# Tuning a nanobody against an SP-RING protein

The target is a metazoan SP-RING-type domain-containing protein, possibly just one domain of it. The modelled binding site spans helices, a strand and nearby loops, mixing hydrophobic side chains with glutamines and acidic residues.

Target sequence: KRWFQSNNDDSIQQTGILVSLKCPITFKRIQLPARGADCKHIQCFDLQSYLQLNCDRGTWRCPVCNNSAQLEGLEVDQYIWGILSGVNNNKMEVEEITIDPSANWKAHSRETDEEASLSSF

Starting nanobody: QVQLQESGGGLVQAGGSLRLSCAVSGSIIEILMADWYRQAPGKQRELVASLGPFDRTNYADSVKGRFTITRDNAKNTVYLQMNSLKPEDTAVYYCHALAVVLGRGLRLSFYWGQGTQVTVSS

Numbering runs sequentially along each chain, not by an antibody scheme. All structures and binding effects here are computed and await experimental testing. Each variant is built on, and compared with, the incumbent, the best design so far.

## Variant 1: P53I/L98F

Binder Pro53, in CDR2, rests against target Leu51, Gln52 and Cys55, while Leu98, in CDR3, meets target Leu71. What happens when both grow larger?

Prediction: The pair is expected to hurt severely. No reliable binding pose emerges. Crowding or the loss of proline's rigidity could be responsible, but the changes cannot be separated.

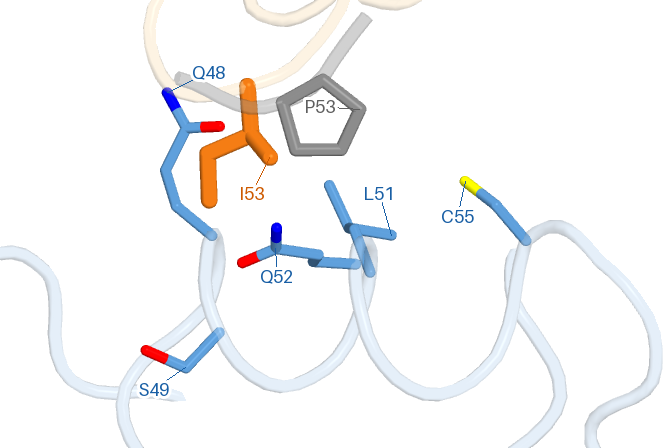
P53I laid onto the earlier pose near target Gln48, Ser49, Leu51, Gln52 and Cys55, with the old side chain gray, the new orange and target residues blue. Each close-up shows one of several predicted models, with close polar atoms joined by dashes; a bond that most other predictions lack is treated as absent in the text.

## Variant 2: S109P/F110L

In CDR3, Ser109 has no stable partner and Phe110 touches target Leu71. How do proline and leucine fare?

Prediction: These changes are expected to hurt. Binder Leu110 still reaches target Leu71, and binder Met33 gains target Leu51, so the contacts do not explain the decline. Proline may constrain the backbone unfavorably.

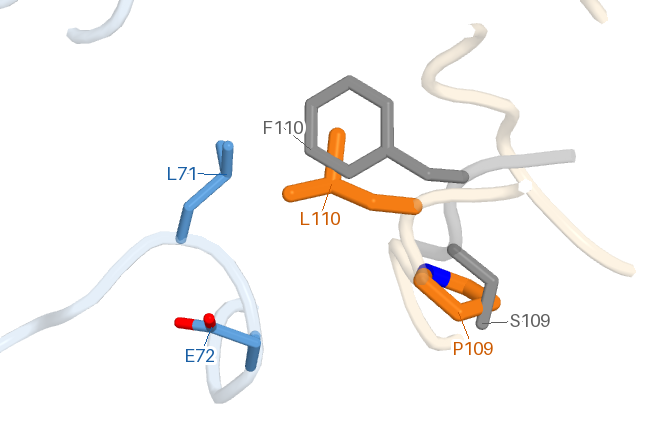
S109P/F110L beside target Leu71 and Glu72.

## Variant 3: R56Y

Arg56, in CDR2, only grazes target Gln52. What does tyrosine do here?

Prediction: Tyrosine is expected to hurt greatly. The complex has no dependable pose, which so faint an original contact does not explain. Perhaps a rigid ring fits poorly where a flexible chain could adapt.

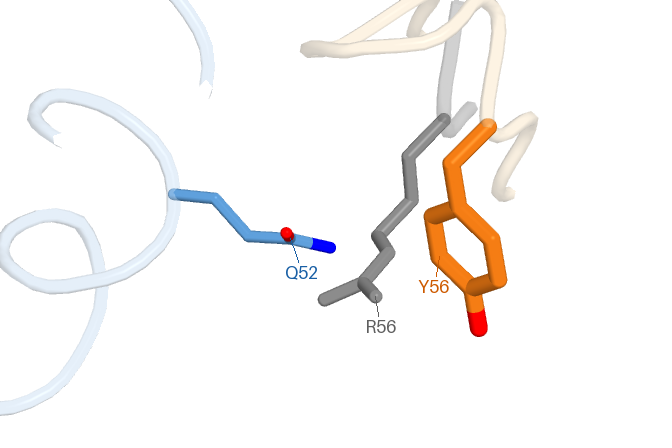
R56Y beside target Gln52.

## Variant 4: P53N/L98M

Binder Pro53, against target Leu51, Gln52 and Cys55, becomes polar asparagine. Binder Leu98, against target Leu71, becomes flexible methionine. What follows?

Prediction: Together they are expected to hurt badly, and no convincing pose forms. Both variants lacking Pro53 fare poorly, suggesting that its ring shapes CDR2, although both also alter position 98.

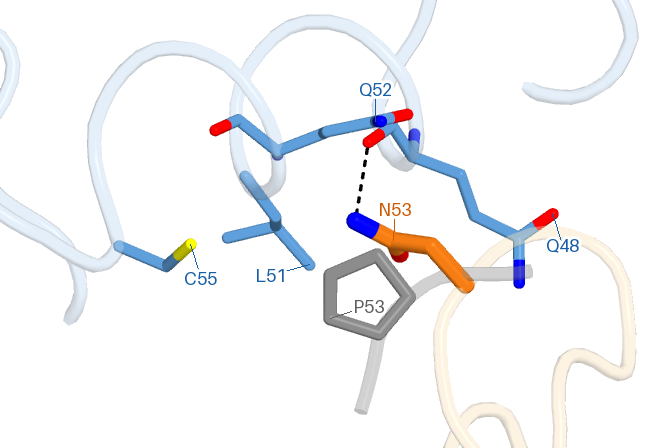
P53N among target Gln48, Leu51, Gln52 and Cys55.

## Variant 5: L108V

Leu108, in CDR3, lies against target Leu47 and Leu74. What comes of shortening it to valine?

Prediction: Valine is expected to help, and this variant becomes the incumbent. Binder Val108 gives up target Leu47 but keeps Leu74, now also through a backbone-to-backbone hydrogen bond. Binder Leu98 gains target Leu51, while binder Phe54 loses its backbone hydrogen bond to target Gln48. Valine's compact shape and preference for strands probably let CDR3 pair more closely with the target strand.

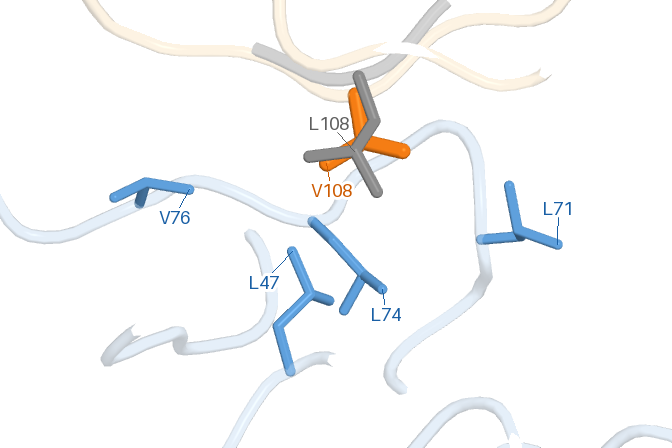
L108V with target Leu47, Leu71, Leu74 and Val76.

## Variant 6: G105R

Gly105, in CDR3, makes no lasting target contact. Does a long, positive side chain matter?

Prediction: Little difference is expected, and the incumbent stays. Binder Arg105 lies along target Glu75 and forms a salt bridge with it, and binder Arg107 touches that glutamate too. Repulsion from nearby target Lys1, or the cost of ordering arginine, may offset the gain.

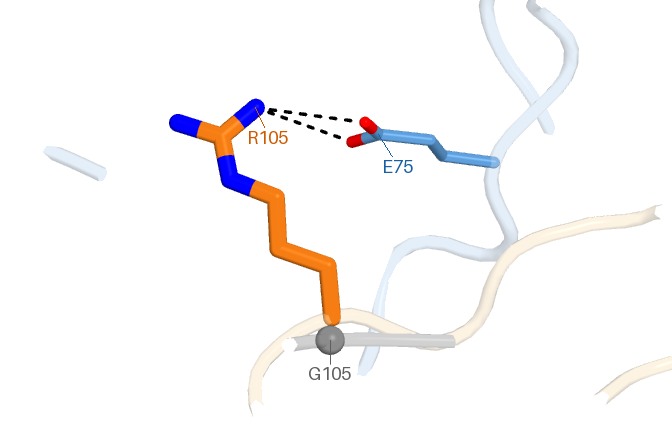
G105R beside target Glu75.

## Variant 7: L106I/V108L

Leu106, in CDR3, pairs its backbone with target Val76 and touches Val76, Gln78 and Trp81. Binder Val108 pairs with target Leu74. What if they become isoleucine and leucine?

Prediction: This combination is expected to hurt substantially. Binder Ile106 keeps the same partners, but Leu108 loses the backbone pairing while regaining target Leu47. Binder Val100 leaves target Val76, although binder Phe54 recovers its bond to target Gln48. Undoing L108V probably accounts for some of the damage, and isoleucine may add to it.

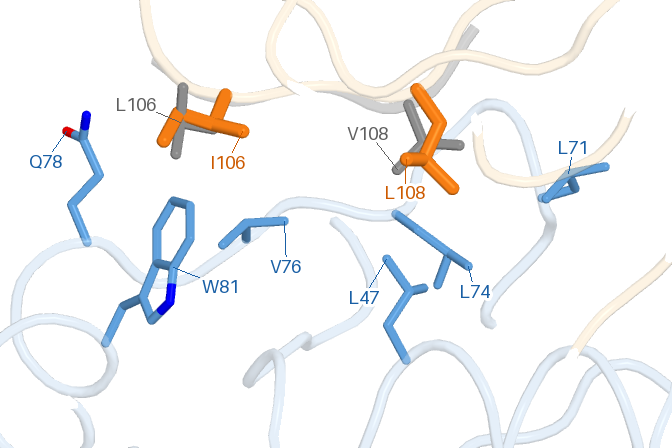
L106I/V108L with target Leu47, Leu71, Leu74, Val76, Gln78 and Trp81.

## Variant 8: F54W/R56D

Phe54, in CDR2, covers target Gln48, Ser49 and Gln52, and binder Arg56 brushes that last glutamine. How are a larger ring and a reversed charge received?

Prediction: They are expected to hurt heavily, leaving no trustworthy pose. Tryptophan might be too bulky for this helix surface, or aspartate unsuited to a site with acidic residues.

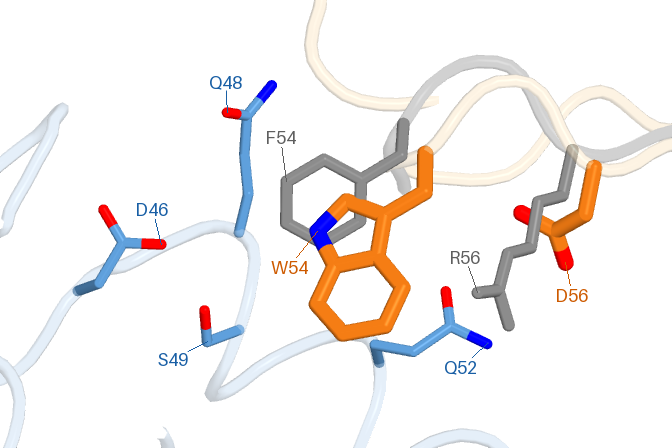
F54W/R56D near target Asp46, Gln48, Ser49 and Gln52.

## Variant 9: L32I/R56G

Binder Leu32, in CDR1, contacts target Leu47 and Leu51, while binder Arg56 skims target Gln52. What results from isoleucine and glycine?

Prediction: The changes are expected to hurt by a wide margin. Binder Ile32 retains only target Leu47, and Gly56 has no stable contact. Binder Pro53 adds a backbone hydrogen bond to target Gln48, and binder Val108 reaches target Leu47. Poorer hydrophobic fit or a floppier CDR2 could outweigh those additions.

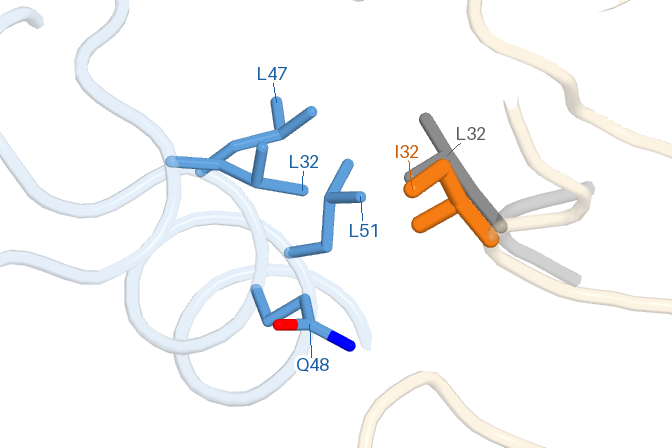
Binder L32I with the target's Leu32, Leu47, Gln48 and Leu51.

## Variant 10: V108Q/F110I

Binder Val108 pairs with target Leu74. Binder Phe110 touches target Leu71 and now makes a backbone hydrogen bond to target Glu72. What do glutamine and isoleucine bring?

Prediction: Making both changes is expected to hurt sharply. No credible pose remains. Polar glutamine among the target's leucines is a plausible cause, though isoleucine may contribute.

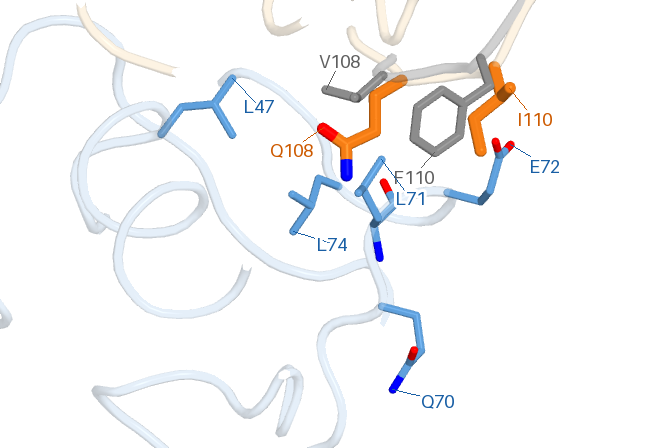
V108Q/F110I laid onto the earlier pose near target Leu47, Gln70, Leu71, Glu72 and Leu74.

## Variant 11: G105R/F110A

Binder Gly105, without a steady partner, becomes arginine. Binder Phe110, which engages target Leu71 and Glu72, shrinks to alanine. How does the pair compare?

Prediction: It is expected to help, and both changes enter the incumbent. Binder Arg105 forms a salt bridge with target Glu75, while Ala110 holds no steady contact. Since G105R alone is neutral, F110A makes the difference, at least alongside arginine. Removing the ring may let CDR3 settle better.

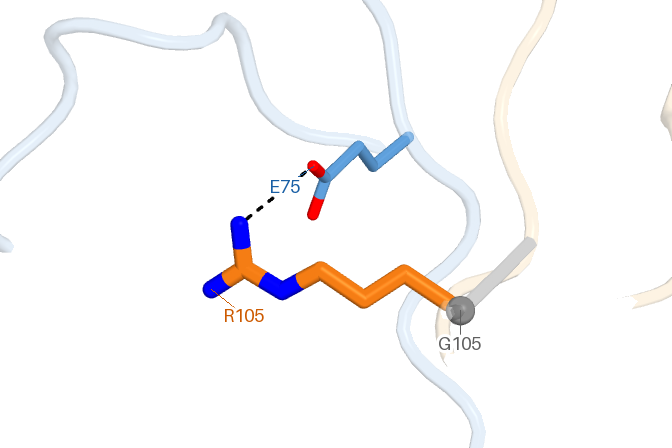
G105R next to target Glu75.

## Variant 12: S109G

Binder Ser109 still lacks a regular partner. What does removing its side chain do?

Prediction: Binding is expected to stay about level, so serine remains. Gly109 likewise has no stable contact. Binder Val108 gains target Leu71, perhaps balancing binder Leu98's loss of target Leu51 and binder Arg107's lost salt bridge to target Glu75.

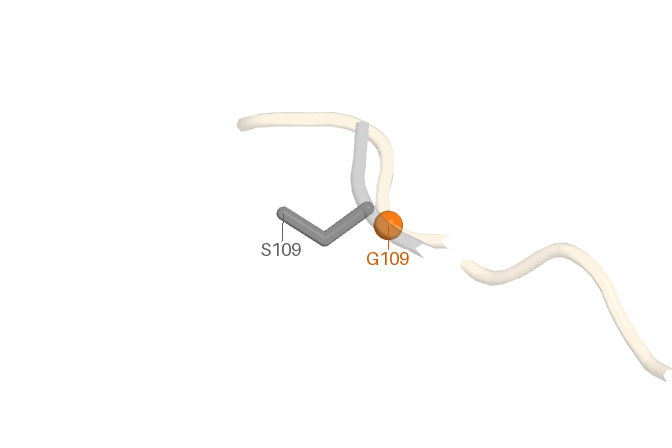
S109G, with no target residue near enough to draw.

## Variant 13: G52L/L98A

Gly52, in CDR2, has no consistent contact, whereas binder Leu98 touches target Leu51 and Leu71. What if the first grows and the second shrinks?

Prediction: The exchange is expected to help and gives a new incumbent. Binder Leu52 only brushes target Cys55, and Ala98 keeps target Leu71. Binder Met33 also reaches Leu71, and binder Phe54 and Arg56 gain hydrogen bonds to target Gln48 and Gln52, respectively. Binder Ile29 leaves target Trp81. Redistributing bulk may seat CDR2 better, but neither change can be credited alone.

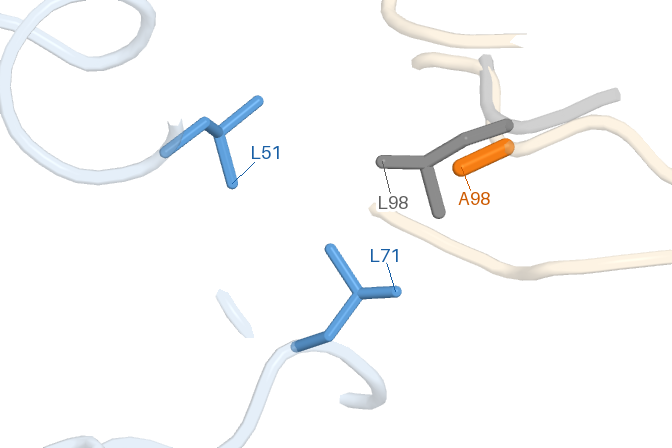
L98A with target Leu51 and Leu71.

## Variant 14: A98P/S109Y

Binder Ala98 contacts target Leu71, and binder Ser109 now grazes target Glu72. What is the effect of proline and tyrosine?

Prediction: This variant is expected to hurt. Both positions keep their contacts, and binder Ile29, Arg107 and Ala110 pick up packing against target Trp81, Glu75 and Glu72, respectively. However, the contacts just gained by binder Met33, Phe54 and Arg56 disappear. Either change may shift the binder away from that arrangement.

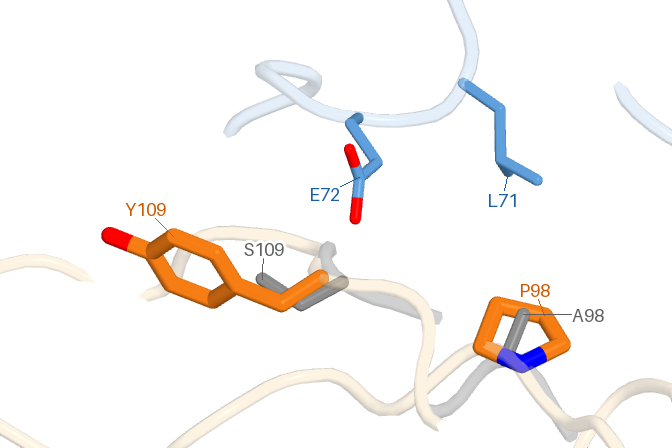
A98P/S109Y near target Leu71 and Glu72.

## Variant 15: L52W/R56L

Binder Leu52 lightly touches target Cys55, and binder Arg56 hydrogen-bonds to target Gln52. How do tryptophan and leucine perform?

Prediction: No appreciable shift is expected, so neither is kept. Binder Trp52 nestles against target Leu51, Cys55 and Trp60, while Leu56 touches target Gln52 without a hydrogen bond. Among other shifts, binder Glu30 replaces Phe54 in bonding to target Gln48, and binder Met33 and Pro53 lose target Leu51 and Gln52, respectively. Gains and losses seem to cancel.

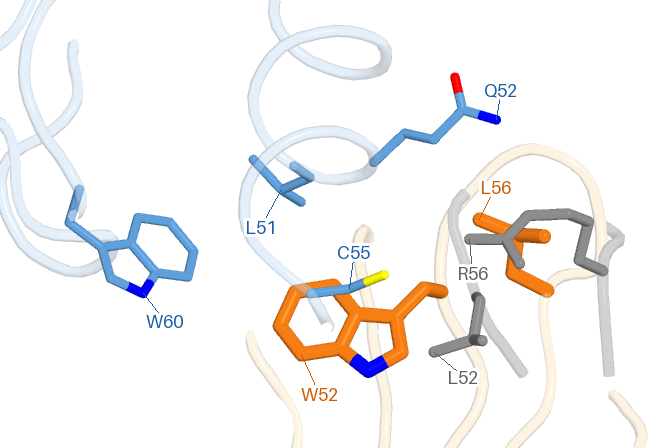
L52W/R56L with target Leu51, Gln52, Cys55 and Trp60.

## Variant 16: R105K/L106F

Binder Arg105 forms a salt bridge with target Glu75, while binder Leu106 engages target Val76, Gln78 and Trp81. What happens with lysine and phenylalanine?

Prediction: The pair is expected neither to help nor to hurt, and the incumbent stands. The salt bridge and position 106's contacts persist, probably because charge and hydrophobicity are conserved. Binder Ile29 and Arg107 gain packing, while binder Phe54 and Arg104 lose backbone hydrogen bonds to target Gln48 and Gln78, respectively.

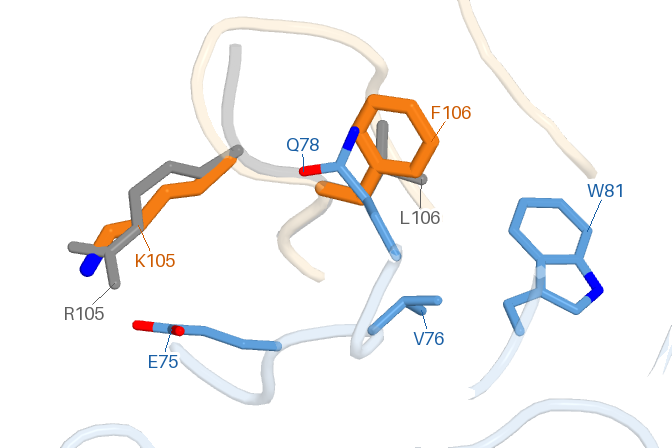
R105K/L106F with target Glu75, Val76, Gln78 and Trp81.

## What this target wants

The best design is variant 13, carrying G52L/L98A/G105R/L108V/F110A. It is predicted to bind far better than the starting nanobody.

Final sequence: QVQLQESGGGLVQAGGSLRLSCAVSGSIIEILMADWYRQAPGKQRELVASLLPFDRTNYADSVKGRFTITRDNAKNTVYLQMNSLKPEDTAVYYCHAAAVVLGRRLRVSAYWGQGTQVTVSS

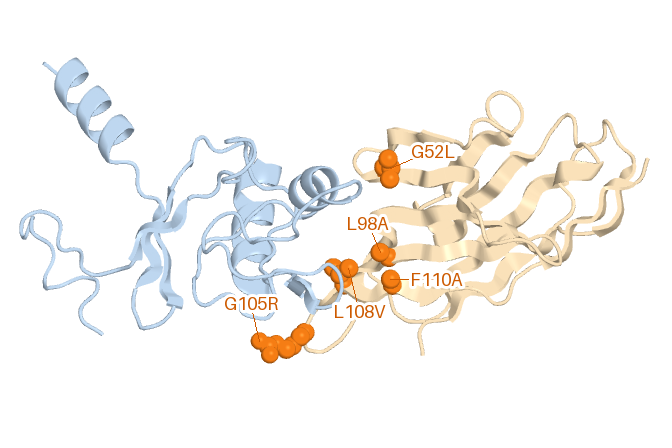
The final complex, with the target pale blue, the binder pale orange and side chains that differ from the start as orange spheres.

The predictions favor a CDR3 that runs along the target strand, with binder Leu106 pairing its backbone with target Val76, and binder Val108 with target Gly73 and Leu74. Position 108 does best with compact, hydrophobic valine, while 106 appears to accept leucine or phenylalanine. Positive side chains at binder 105 and 107 complement target Glu75, though adding Arg105 alone brings no predicted gain.

Against the target's helical surface, the predictions favor keeping binder Leu32, Met33, Pro53 and Phe54 for nonpolar packing, with Arg56 bonding to target Gln52. Small side chains also have a place: alanine is favored at binder 110 alongside Arg105, and at 98 alongside Leu52.

They argue against tyrosine at 56 and leucine at 108. Less certainly, because the evidence comes from paired changes, they disfavor replacing binder Leu32, Pro53 or Phe54, putting glutamine at 108, or introducing proline at 98 or 109.